User: The target is the anti-sigma factor antagonist from Gemmobacter.

Target sequence: MHFATHILNGITFVTPDAARLDASTAPALREMLVGCLDAGAQSVVLDLTGVTFLDSSALGALIAAAKRAGRNGPFAVCGVQPAVARLFALTHMDRVFTVHPSKAEALARSTA

Starting nanobody, numbered sequentially: EVQLVESGGGLVQAGGSLRLSCVASGIISSLNLMAWYRQPPGNERDWVATIVREFTNYADSVKGRFTVSRDNAKNTLYLQMNSLEPEDTATYYCWDFGREIWGQGTLVTVSS

Modelled complex:
């Protein structure tokens, strides 16, 4: 499992190279996200544009990053595809971390 | 084949308590991504609570009164309902996000 990282306007965007995030990828995902926050990244956004599936292990990794960052902290996701968006809506993940419709929206929010 | 069977519903006076069970049978991966919903008479299903691994999330209307727990050895998800109110009257369903299946429901009636 590999992640592309790009810093734009002080935001560290993390992009997984897989369409599915599951138990096989969740430990690396957790280490990457928490690692960015531990290193002092001012804002971390997971870009899920290419991701079509999350299971409970991957969702657990996102929750761990959100807990490390705090509810209104520097962790968010963006670019959620319909199946993942439905999962987030049904599990009410907006109570746990910020969900942006797109990378452009994540960038716009960061200037506020 | 996975099946979900709810039980524990019944008639209870306001202020009382009930514990609902949702037993999963058949070939099942885990109870790591589950929810409770309820359908009041004549209304649509409303979200009650979600469990993601050890993380739990609750609707505001039940927060502090309802608790989700899990016993993996028994393949059972629980909903402990305390301080019941007449508006809690509904058929309660458990939901498996991974397989997108519902149980048959168990009726809870709260009288004043």
């Amino acid at each position: 499992m590999h992640f592309a990282t790009h810093i734009l306007n002080g935001i560290t965007f993390v992009t997984p190279d897989a369409a599915r995030l599951d138990a096989s990828t969740a430990p690396a995902l957790r280490e990457m996200l928490v690692g960015c926050l531990d290193a002092g990244a001012q804002s971390v956004v997971l870009d899920l544009t290419g991701v079509t599936f999350l299971d409970s292990s991957a969702l657990g990794a996102l929750i761990a990053a959100a807990k490390r960052a705090g509810r209104n902290g520097p962790f968010a996701v963006c670019g959620v595809q319909p199946a993942v968006a439905r999962l987030f809506a049904l599990t009410h993940m907006d109570r746990v971390f910020t969900v942006h419709p797109s990378k452009a929206e994540a960038l716009a929010r960061s200037t506020a | 084949e996975v099946q979900l069977v709810e039980s524990g519903g019944g008639l209870v006076q306001a202020g009382g308590s009930l514990r609902l069970s949702c037993v999963a049978s058949g070939i099942i991966s885990s109870l790591n991504l589950m929810a409770w919903y309820r359908q009041p008479p004549g209304n649509e299903r409303d979200w009650v609570a979600t469990i993601v691994r050890e993380f739990t999330n609750y609707a505001d209307s039940v927060k502090g009164r309802f608790t989700v727990s899990r016993d993996n050895a028994k393949n059972t998800l629980y909903l402990q309902m305390n301080s019941l109110e007449p508006e809690d009257t509904a058929t309660y369903y458990c939901w498996d996000f991974g397989r997108e299946i519902w149980g048959q429901g168990t009726l809870v009636t709260v009288s004043s």

All structures and binding outcomes here are computed predictions, not measurements.

Does A59R+F97W improve binding? Binder A59 grazes target R95, and F97 rests against target L87 and L90.

Expert: No, predicted binding worsens. R59 finds no steady partner, while W97 keeps both leucines and adds target R86. These contacts don't explain the decline.

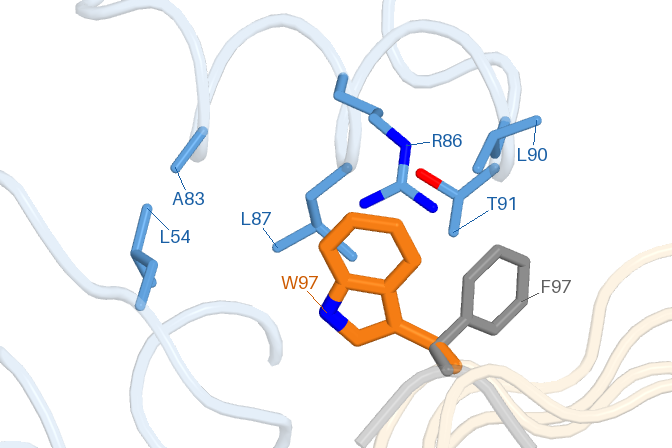
F97W near target R86, L87 and L90, with the old side chain gray, the new one orange and target residues blue. Each close-up shows one of several predicted models, with close polar atoms joined by dashes; a bond that most other predictions lack is treated as absent in the text.

User: Would I regret ordering F55P+Y58H+F97L+E100R? F55 meets target I63, K67 and V96, Y58 has a backbone hydrogen bond with target R95, F97 covers the two leucines, and E100 salt-bridges target R86.

Expert: Probably; predicted binding is far worse, with no reliable pose. Losing two hydrophobic rings and placing a positive charge beside target R86 could both contribute.

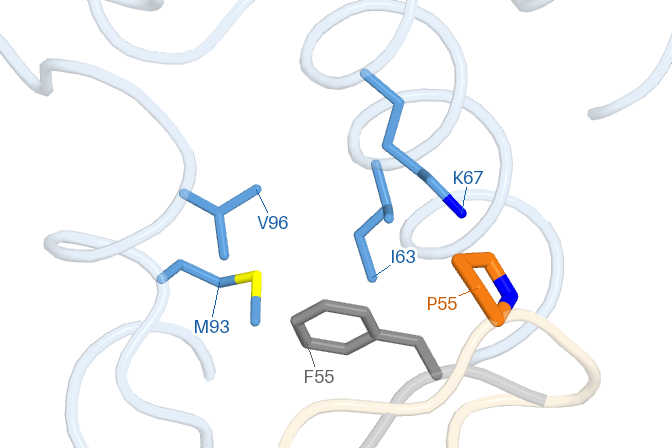
F55P near target I63, K67 and V96.

User: What happens with V52F+E100L? V52 nestles against target L59 and I63, and E100 pairs with target R86.

Expert: Predicted binding deteriorates sharply, and placement is uncertain. Phenylalanine may crowd valine's site, and leucine cannot form the salt bridge.

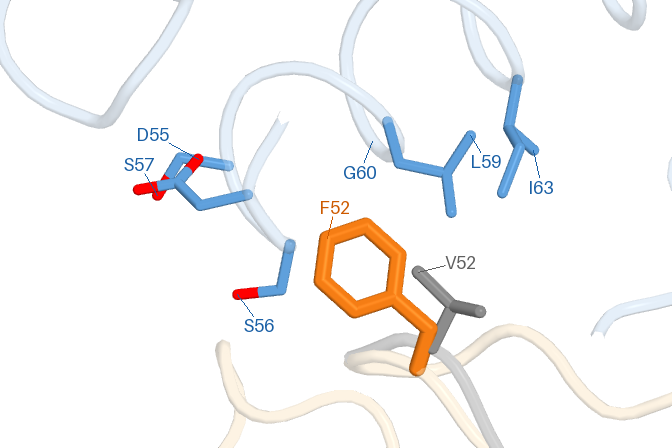
V52F laid onto the earlier pose, near target L59, G60 and I63.

User: Is N32L+R53Q+A59V+F97Y better or worse than the incumbent? N32 brushes target S56, R53 contacts it and hydrogen-bonds to target S57, A59 grazes target R95, and F97 covers target L87 and L90.

Expert: Neither; predicted binding is about the same. L32 and V59 remain marginal, Q53 hydrogen-bonds to target S56, and Y97 meets target L90 and T91, bonding to L90's backbone. New contacts may offset lost ones.

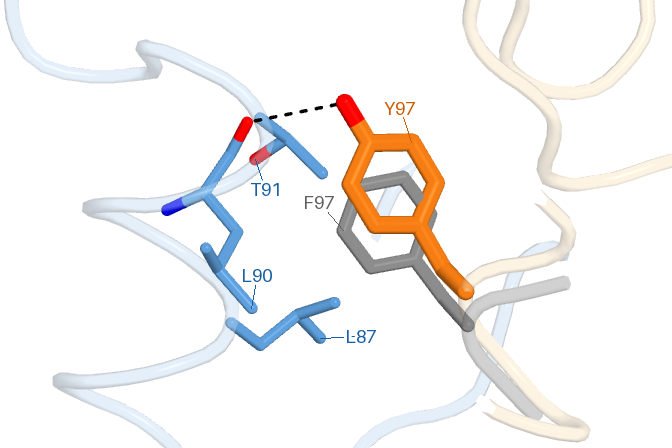
F97Y near target L87, L90 and T91.

User: Does L33D+T50V+N57E+F97L help? L33 contacts target L87, T50 target T91, and F97 target L87 and L90, while N57 skims target T91, H92 and R95.

Expert: No, this mutant is predicted to be far worse and has no dependable pose. Burying aspartate beside a target leucine is one plausible cost.

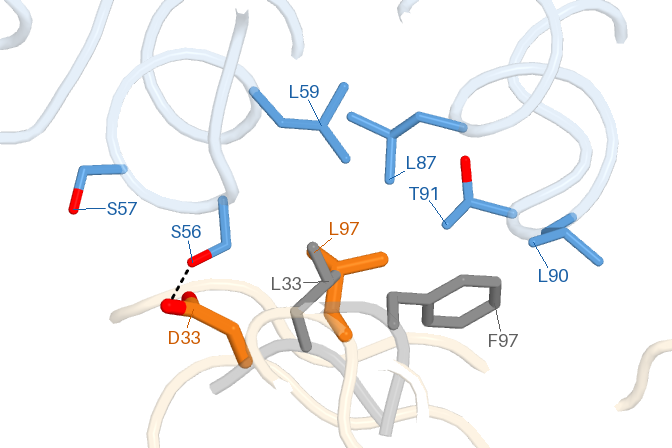
F97L and L33D near target L59, L87 and L90.

User: Would I regret L33H, changing only that neighbor of target L87?

Expert: Probably; modelled binding drops steeply, leaving no convincing pose. This single mutation shows that position 33 is sensitive, perhaps because a polar ring fits poorly against a hydrophobic patch.

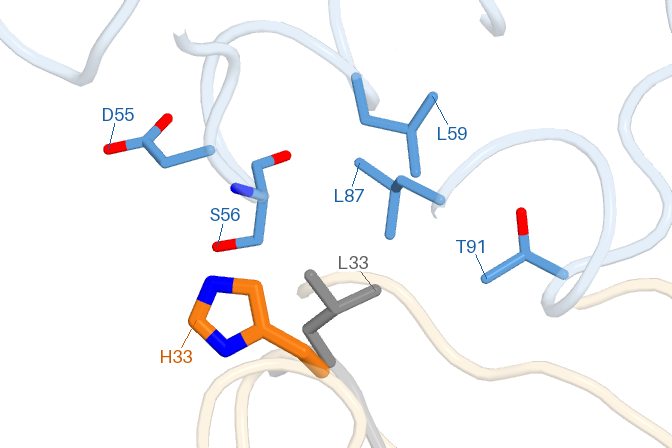
L33H near target S56, L59 and L87.

User: What does F55P+F97L do? The old rings contact target I63, K67 and V96, and target L87 and L90, respectively.

Expert: Expected binding deteriorates greatly, with no trustworthy pose. Proline may remove packing and distort CDR2, though its effect cannot be separated from F97L's.

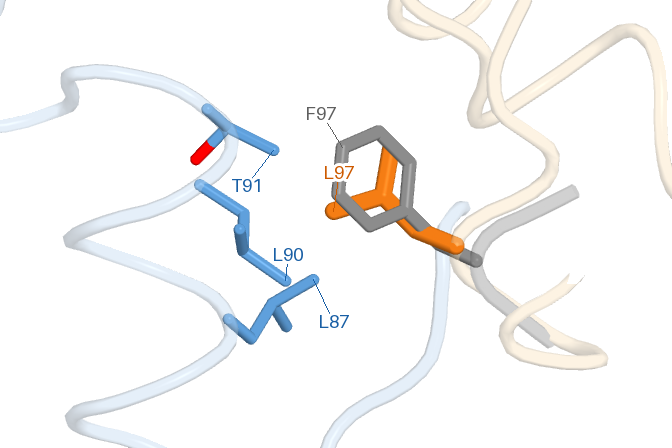
F97L near target L87, L90 and T91.

User: Is L33F+E100N better or worse? L33 leans on target L87, and E100 pairs with target R86.

Expert: Far worse than the incumbent in the prediction, with placement unresolved. The ring may be too bulky, and asparagine gives up the charge pairing.

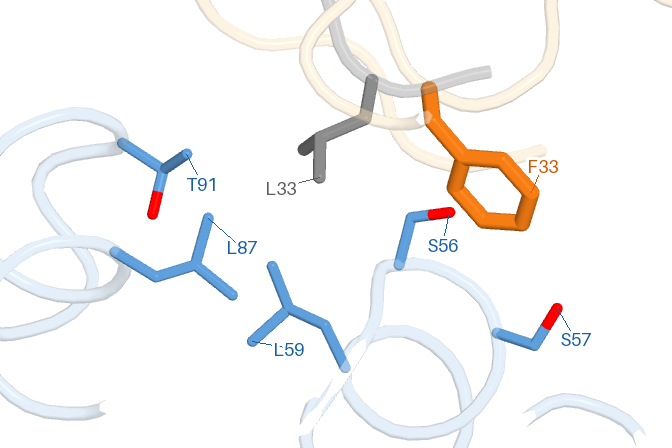
L33F near target L59, L87 and T91.

User: Does N57L make the binder stick better? N57, in CDR2, only skims target T91, H92 and R95.

Expert: Yes, predicted binding improves, making this the incumbent. L57 settles against target M93 and V96, probably using hydrophobic surface that suits asparagine poorly. Elsewhere, binder E54 gains a salt bridge to target R30, R53 gains packing with target S57, F55 trades target V96 for G60, and F97 leaves target L87.

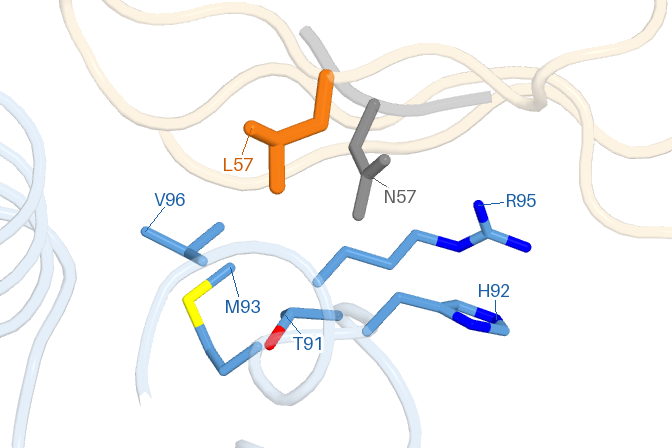
N57L near target H92, M93 and V96.

User: Would I regret F97A+E100D in CDR3? F97 now lies against target L90 and T91, and E100 salt-bridges target R86.

Expert: No, predicted binding improves greatly, and both mutations carry forward. A97 only brushes target L87 and T91, while D100 keeps the bridge. Binder T50 gains a hydrogen bond to target T91's backbone, L57 reaches target H92, and F55 returns from target G60 to V96. The recent E54 bridge and extra R53 packing disappear. Smaller side chains may let the binder seat better, but neither mutation can be credited alone.

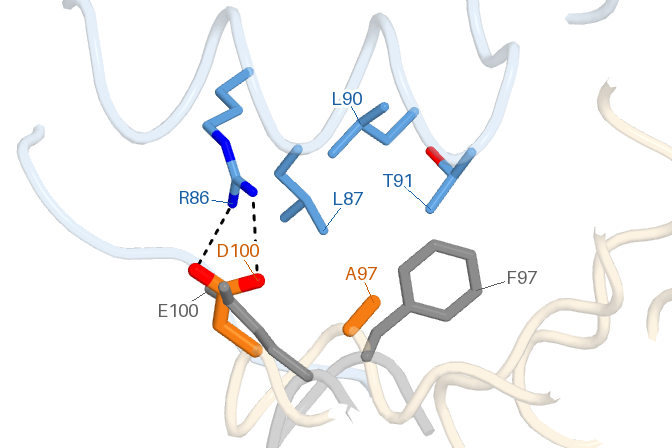
F97A and E100D near target R86, L87 and T91.

User: What happens with R53P+F55R+L57Y+D100S? R53 contacts target S56 and S57; F55, target I63, K67 and V96; L57, target H92, R95 and V96; and D100, target R86.

Expert: Computed binding falls sharply, and no credible pose emerges. Possible causes include the lost hydrogen bond and salt bridge, and repulsion between R55 and target K67.

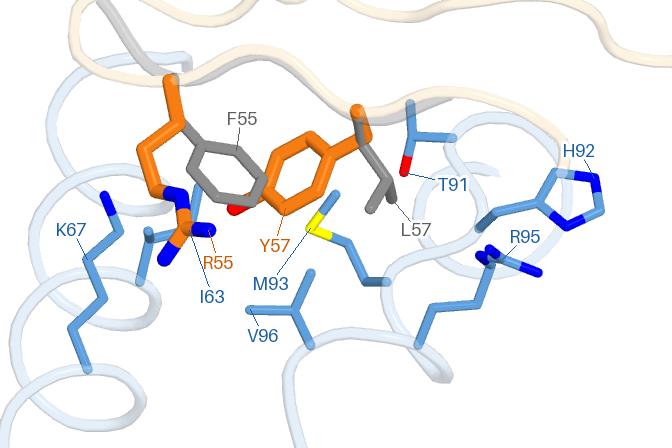
L57Y and F55R laid onto the earlier pose, near target I63, K67, R95 and V96.

User: Is S29D better or worse? S29, in CDR1, has no stable target contact.

Expert: Neither; the prediction is about the same. D29 also lacks a partner, which probably explains why.

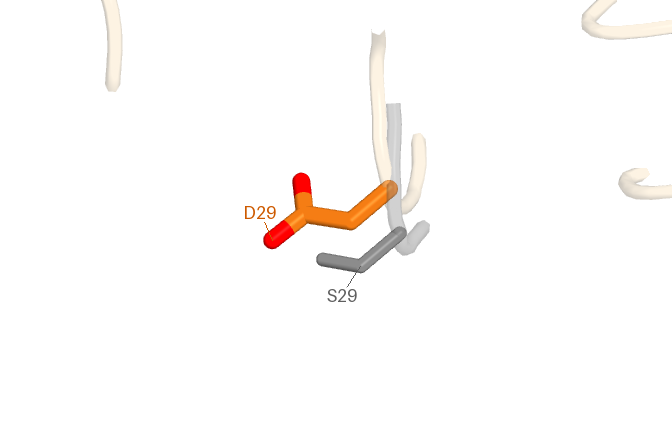
S29D, with no target residue close enough to draw.

User: Does S30N+N32D help? S30 has no steady contact, and N32 grazes target S56.

Expert: No, predicted binding stays roughly where it was. N30 remains free and D32 still grazes that serine, suggesting both are peripheral.

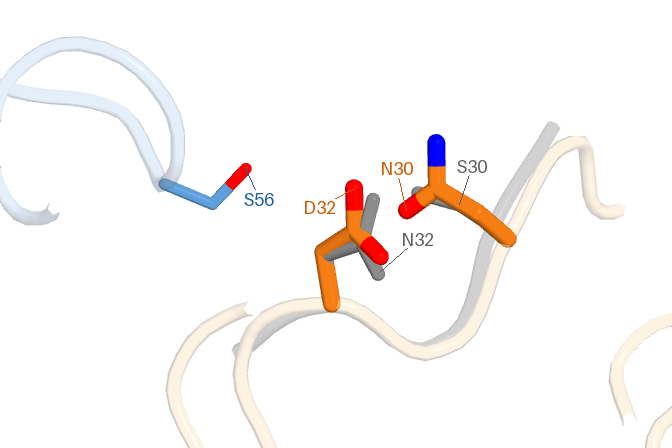
N32D and S30N with target S56.

User: Would I regret I28T+S29D? Neither old residue holds on to the target.

Expert: Not really; modelled binding is essentially unchanged. The replacements make no lasting contact either, so there seems little to gain or lose.

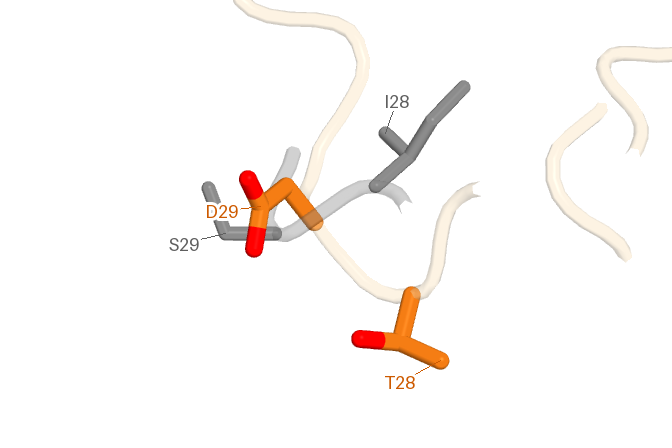
I28T and S29D, with no target residue within drawing range.

User: What does I28T+S29D+S30G+R99S do? None of the four old residues steadily touches the target.

Expert: Predicted binding improves, and all four join the incumbent. D29 now rests on target S56 and hydrogen-bonds to its side chain and backbone, despite the like charge of target D55 nearby. Binder L33 gains target L59, while T28, G30 and S99 stay unengaged. Since I28T+S29D was neutral, S30G, R99S or both seem necessary. Glycine might let CDR1 bend toward the target.

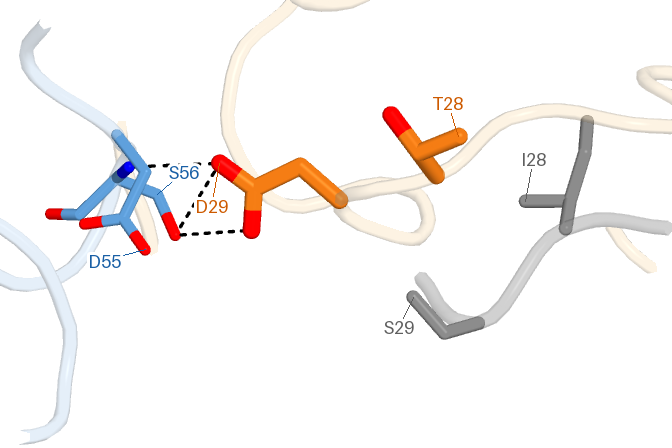
S29D and I28T near target D55 and S56, with the old binder laid onto the new pose.

User: Is D29E better or worse? D29 hydrogen-bonds to target S56, close to target D55.

Expert: Neither; predicted binding is similar. E29 keeps both bonds and presses against target D55, while binder L33 loses target L59. Either acid apparently serves, and D29 stays.

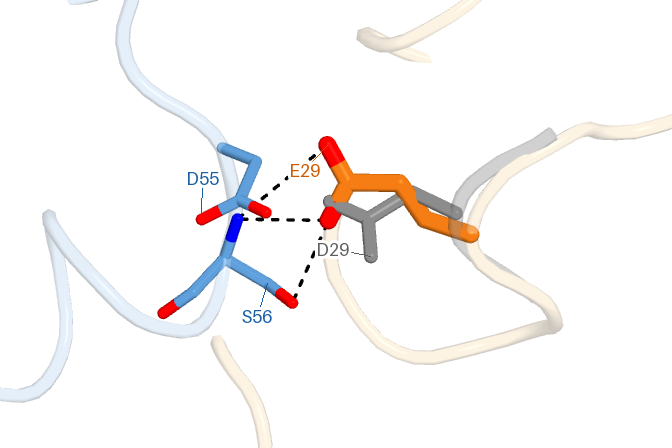
D29E near target D55 and S56.

User: Does D29E+L33Y+L57Q+A97H improve binding? D29 bonds to target S56; L33 meets target S56, L59 and L87; L57 meets target H92, R95 and V96; and A97 brushes target L87.

Expert: No, predicted binding is far worse. E29 keeps its hydrogen bonds, Y33 trades target L87 for T91, Q57 bonds to the backbone of target T91 and H92, and H97 contacts target L87. These gains probably cannot replace the two binder leucines' hydrophobic fit.

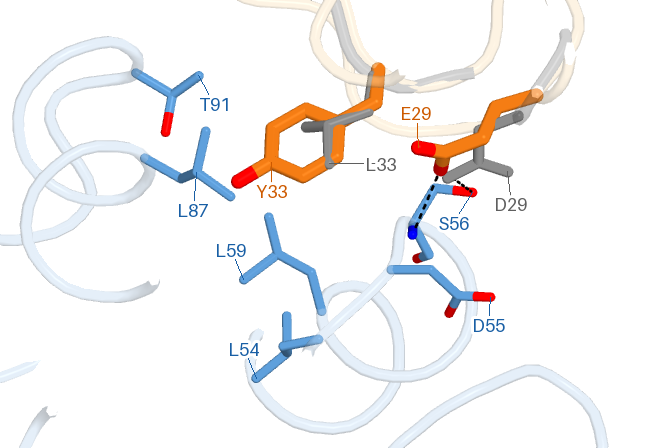
L33Y and D29E near target S56, L59, L87 and T91.

User: Would I regret L33G+Y58N? L33 touches target S56, L59 and L87, while Y58 now just grazes target R95.

Expert: Probably; expected binding gets worse. N58 still grazes that arginine, but G33 only skims target S56, and binder D29's hydrogen bonds and R53's packing with that serine vanish. Removing the leucine may leave a gap that loosens its neighbors.

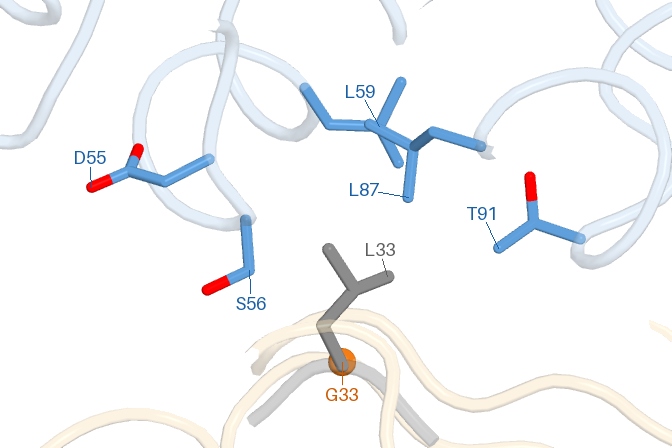
L33G near target S56, L59 and L87.

User: Which design is best overall?

Expert: The incumbent, I28T+S29D+S30G+N57L+F97A+R99S+E100D, is predicted to bind far better than the start, with a confidently modelled interface.

Its sequence: EVQLVESGGGLVQAGGSLRLSCVASGITDGLNLMAWYRQPPGNERDWVATIVREFTLYADSVKGRFTVSRDNAKNTLYLQMNSLEPEDTATYYCWDAGSDIWGQGTLVTVSS

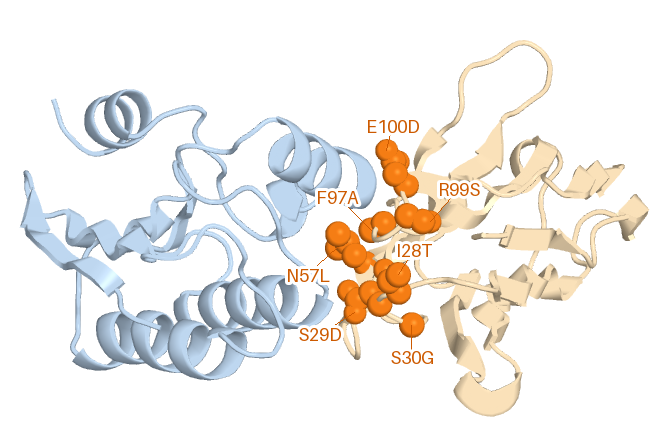
The final complex, with the target pale blue, the binder pale orange and changed side chains as orange spheres.

User: What does this target want from a binder?

Expert: The predictions favor a closely fitted hydrophobic center: binder L33 on target L59 and L87, V52 on target L59 and I63, F55 on target I63, K67 and V96, and L57 on target H92, R95 and V96. Binder W47 also covers target H92 and R95, and W95 covers target L90 and T91, though neither tryptophan is varied here.

Around that center, they favor polar partners: binder acids D60 and D100 for target R95 and R86, an acid at binder 29 for target S56 when the loop reaches it, and R53 for target S57. Binder Y37 and T50 hydrogen-bond to the backbone of target L90 and T91. A small residue at binder 97 does well alongside D100.

They argue against replacing L33, since every mutant that does so fares worse. Bulk at binder 52, loss of the ring at 55, polar residues at 57 and loss of the acid at 100 also look worth avoiding, though that evidence comes mostly from combined mutations.